Substitutions in a minibinder directed at Psb27

The target was Psb27, a photosystem II lipoprotein from Synechocystis sp. Its site was a largely helical surface where small polar residues lay between basic side chains and a patch of tyrosine, proline and leucine.

Target sequence: CDSGTGLTGNYSQDTLTVIATLREAIDLPQDAPNRQEVQDTARGQINDYISRYRRKGDAGGLKSFTTMQTALNSLAGYYTSYGARPIPEKLKKRLQLEFTQAERSIERGV

Starting binder, 90 residues: SEAKKLIKKLKKEFEKFLKAMVKNGGKMSKKAKKAEKKIKKLAKKIKKIAKDDEDLRVPAIVALALIKAVKQDPEYAEKLPGVDYKSFFH

All structures and effects were computed, and none was confirmed by experiment. Each round made substitutions in the template, the best binder up to that point.

Round 1. E54D in helix 3 with Y76D in helix 4 was strongly disfavored by the calculation. E54 had rested on target P88, while Y76 had touched target Q69 and hydrogen-bonded to T70. The variant could not be placed reliably. Exchanging an interface ring for a short acid was plausibly costly, but neither substitution was tested alone.

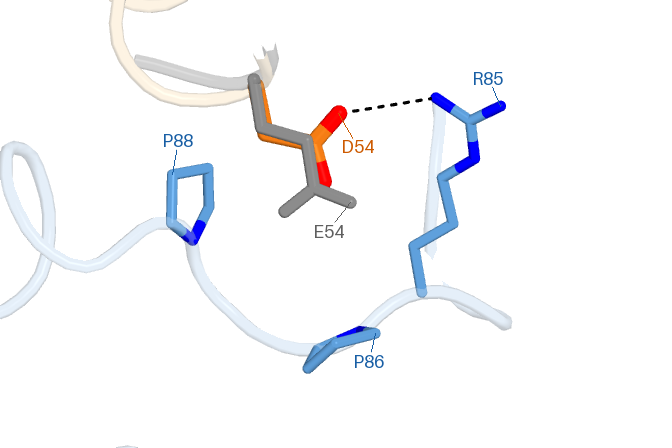
E54D is shown with target R85, P86 and P88, with the old side chain gray, the new one orange and target residues blue. In every panel, a dashed line is a polar contact in that particular model; some don't hold up in repeat predictions, and the text doesn't count them.

Round 2. Computed binding went down with D55R in helix 3 and F88S in helix 5. D55 had hydrogen-bonded to the target backbone at E89 and K90, and F88 had lain against target T70, S74, L91, R94 and E98. The binder adopted another pose, with R55 meeting target C1, D2 and G4, and S88 lacking a stable partner. Either lost anchor could have been responsible.

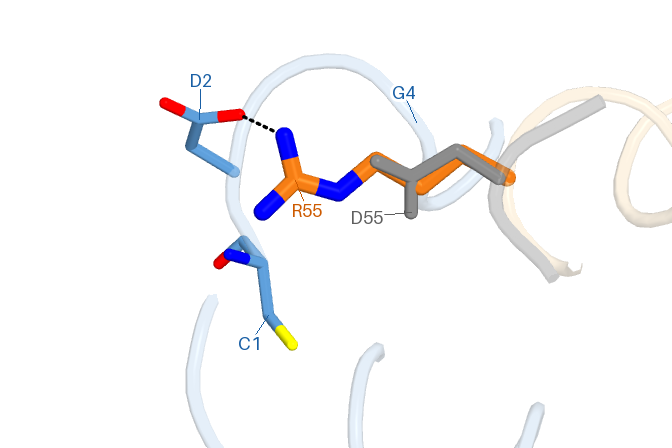
D55R is shown with target C1, D2 and G4, with the old binder superimposed on the new pose.

Round 3. Y76F left computed binding essentially unchanged and was not kept. Phenylalanine gave up the hydrogen bond to target T70 but lay against T66, Q69 and T70, suggesting that the hydroxyl was dispensable while the ring remained.

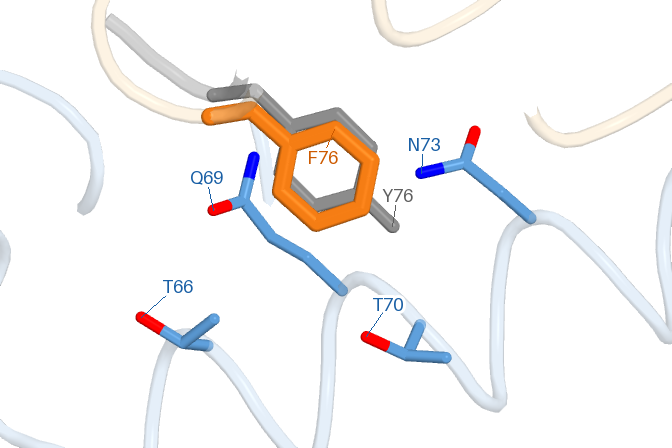
Y76F is shown with target T66, Q69, T70 and N73.

Round 4. A69F in helix 3 and L80E in helix 4 had a large negative predicted effect. A69 had contacted target N73, and L80 target T70. No dependable complex emerged, so crowding by the ring and burial of the new charge both remained conjectures.

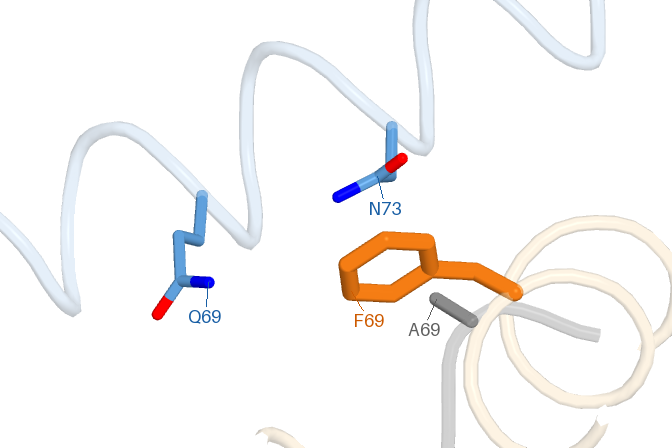
A69F is shown with target Q69 and N73.

Round 5. With I61V in helix 3 and S87G in helix 5, computed binding went up, and both entered the template. Valine preserved the contacts with target Y78 and Y82, whereas glycine lost serine's hydrogen bond to target R94. Binder R57 now leaned on target Y82, and binder D84 gained a backbone hydrogen bond with R94. Smaller residues may have let their neighbors settle closer, although the two contributions were not separated.

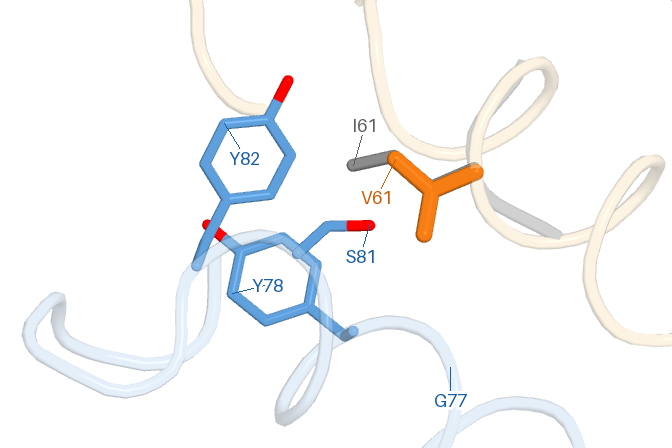
I61V is shown with target G77, Y78, S81 and Y82.

Round 6. F88Y was slightly favored by the calculation and was carried forward. The ring kept the same target partners, while binder K79 gained contact with target T66, and binder V83 with target K63. A hydroxyl may suit the partly polar surroundings of target R94 and E98, but no new hydrogen bond accounted for the gain.

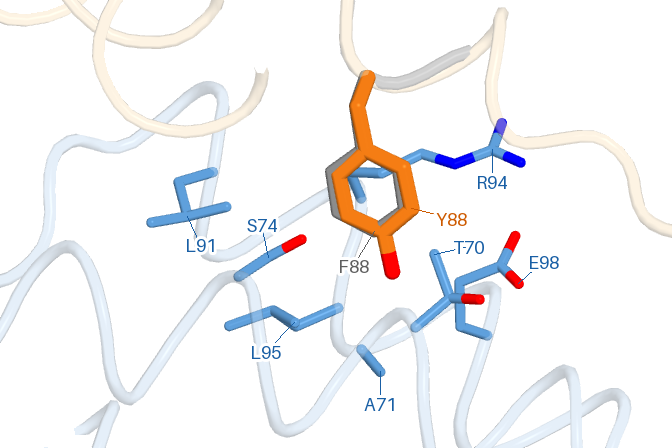
F88Y is shown with target T70, A71, S74, L91, R94, L95 and E98.

Round 7. The predicted effect of G87D was neutral, so glycine stayed. Where glycine had only grazed target R94, aspartate formed a salt bridge. However, binder D84 lost its own bridge to R94, and binder D73 its bridge to target R54, so the changes may have cancelled.

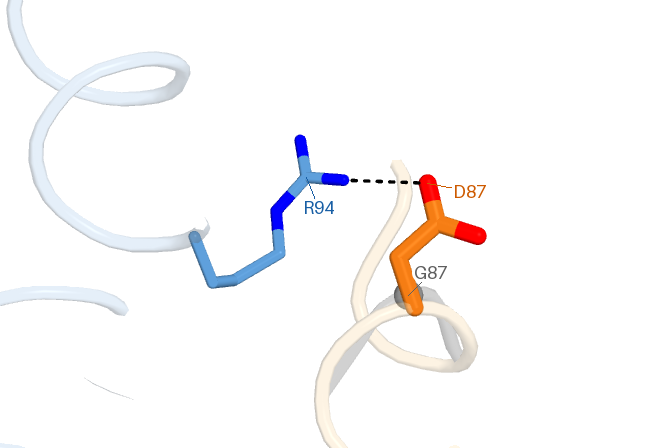
G87D is shown with target R94.

Round 8. A69S and the loop substitution V83K made little difference to computed binding, and the template stood. Serine added a hydrogen bond to target N73. Lysine kept valine's contact with target T66 and reached T67, T70 and the oppositely charged E98. Its proximity to target R94, and the loss of binder L80's contact with T70, possibly offset these gains.

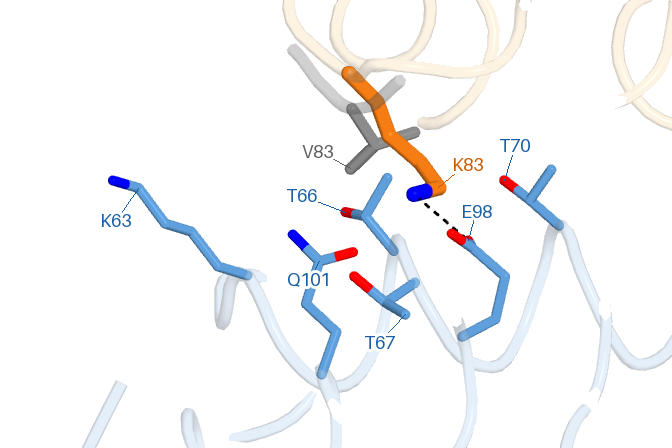
V83K is shown with target K63, T66, T67, T70, E98 and Q101.

Round 9. Y88V was neither favored nor disfavored by the calculation, and tyrosine was retained. Valine merely brushed target K90 and R94, abandoning the ring's broad contact. Binder V58 and P59 picked up target K90, but the contacts did not readily explain this tolerance.

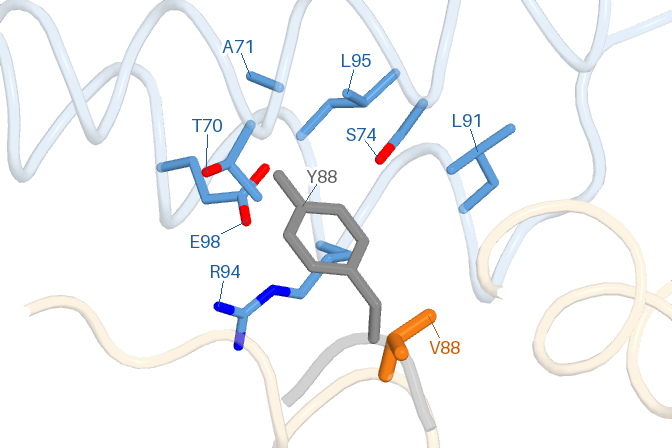
Y88V is shown with target T70, A71, S74, L91, R94, L95 and E98.

Round 10. For Y76L combined with Y88F, the predicted effect was negative. Leucine touched target Q69 but lost tyrosine's packing and hydrogen bond at T70, and binder L80 also left T70. F88 kept the ring's contacts and added target L95. Since Y88F reversed only a slight gain, losing the ring at binder position 76 probably contributed.

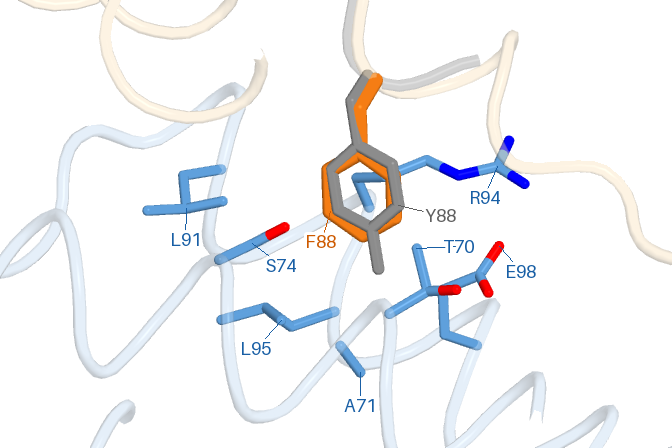
Y88F is shown with target T70, A71, S74, L91, R94, L95 and E98.

Round 11. Computed binding went up slightly with K79R in helix 4, which joined the template. Arginine maintained the hydrogen bond to the backbone of target G60 and lay against G61 instead of T66. Its flat guanidinium group may fit well over the backbone that glycines leave exposed.

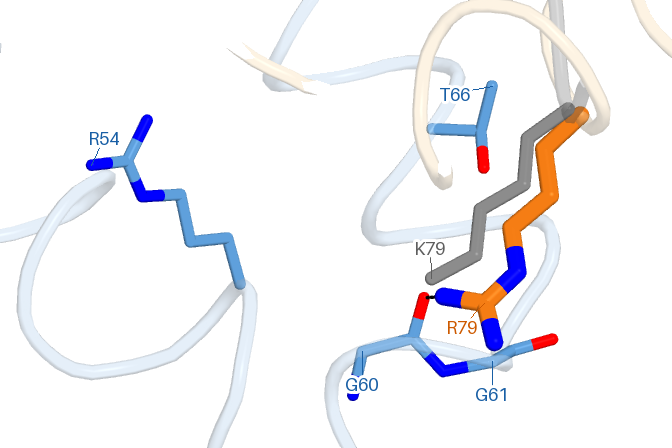
K79R is shown with target R54, G60, G61 and T66.

Round 12. The loop substitution D73L was slightly disfavored by the calculation. Aspartate had formed a salt bridge with target R54 and a hydrogen bond with Q69. Leucine could only rest against R54, apparently an incomplete replacement for those polar interactions.

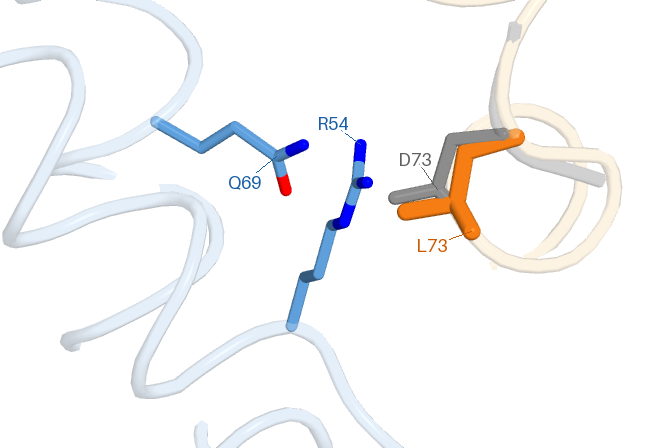
D73L is shown with target R54 and Q69.

Round 13. R57M in helix 3 had no appreciable predicted effect and was not adopted. Methionine still touched target Y82, without arginine's hydrogen bond. Removing a positive charge near target R85 may have balanced that loss.

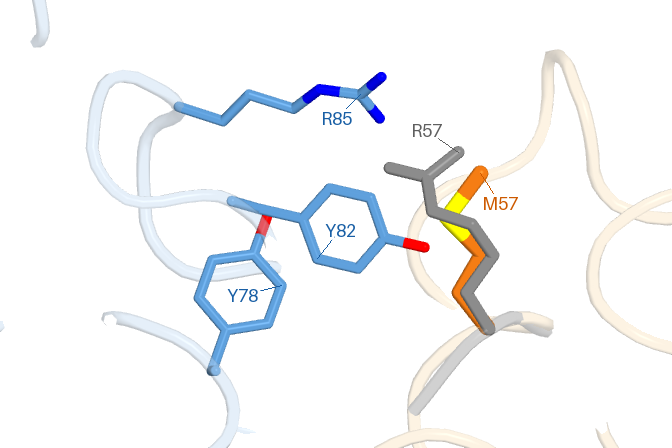
R57M is shown with target Y78, Y82 and R85.

Round 14. After V58W and V62F in helix 3, computed binding held level, and both valines stayed. Tryptophan extended valine's contacts with target P88 and L91 to S74, Y78 and Y82, while F62 remained on target S74. Binder R57, V61 and L66 lost packing against target Y82, Y78 and T70, respectively, so the added bulk seemed mainly to redistribute contact.

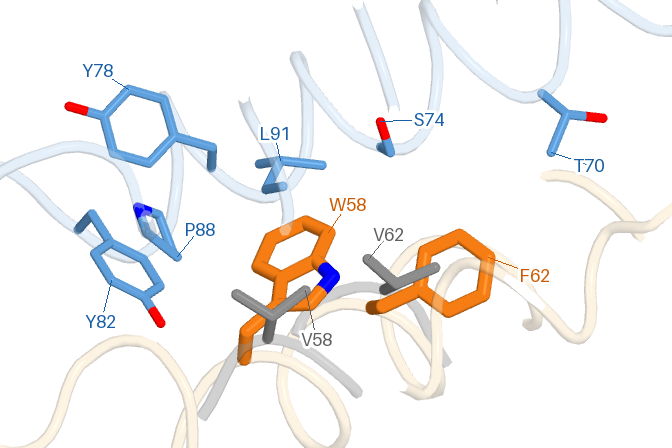
V58W and V62F are shown with target T70, S74, Y78, Y82, P88 and L91.

Round 15. R79T had a slightly negative predicted effect. Threonine hydrogen-bonded to target T66, replacing arginine's contacts with G60 and G61. It was presumably too short to reach that stretch of backbone.

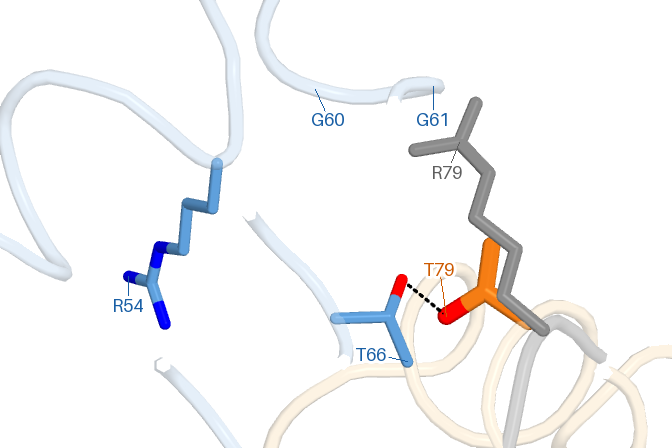
R79T is shown with target R54, G60, G61 and T66.

Round 16. Computed binding barely moved with V83L, which was not kept. Leucine reached beyond target T66 to T67 and T70, but binder L80 lost T70 and binder D84 lost its salt bridge to target R94. As with lysine, a longer side chain appeared to gain contacts at its neighbors' expense.

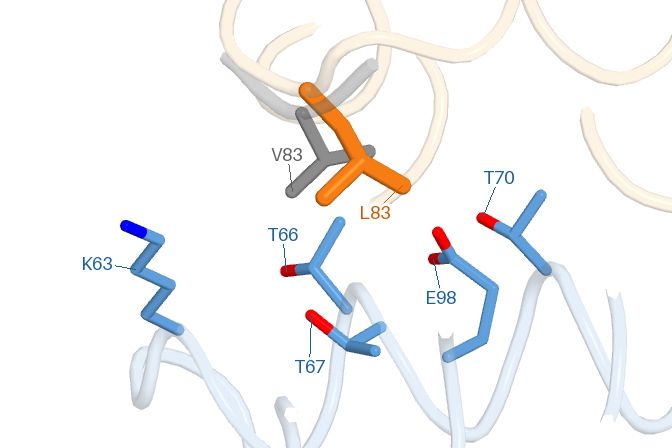
V83L is shown with target K63, T66, T67, T70 and E98.

The best design was the template from round 11, carrying I61V, K79R, S87G and F88Y. Its computed binding was far above that of the starting binder, and its interface was predicted with confidence.

Final sequence: SEAKKLIKKLKKEFEKFLKAMVKNGGKMSKKAKKAEKKIKKLAKKIKKIAKDDEDLRVPAVVALALIKAVKQDPEYAERLPGVDYKGYFH

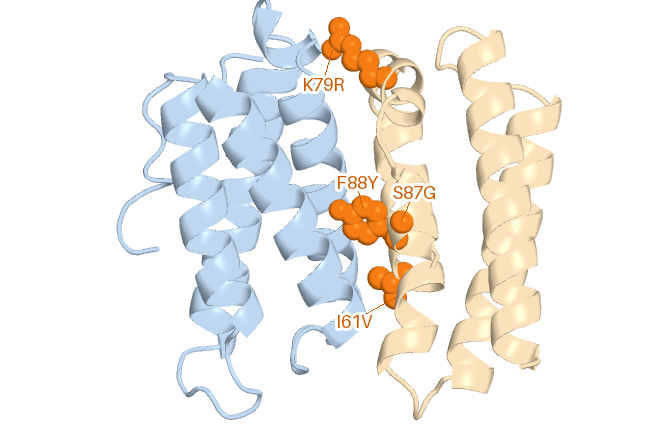
The final complex is shown with the target pale blue, the binder pale orange and side chains differing from the start as orange spheres.

Overall, the predictions favored a nonpolar core with polar edges. In helix 3, valines at 58, 61 and 62 sufficed to cover target S74, Y78, Y82, P88 and L91, and the clearest gain came from V61 together with G87. Around target T70, the preferred binder had L66, L80 and an aromatic ring at 76. Tyrosine at 88 was slightly preferred to phenylalanine, although valine did about as well. At the edges, the predictions favored aspartate at 73 facing target R54 and arginine at 79 reaching target G60. Binder D55 met the target backbone at E89 and K90, and binder D84 paired with target R94.

The predictions argued most strongly against the pairs that placed an acid at binder position 76 or 80, and also against D55R with F88S and Y76L with Y88F. Extra bulk at 58, 62 or 83 and new salt bridges from 83 or 87 brought no predicted benefit, as neighboring contacts were lost in exchange.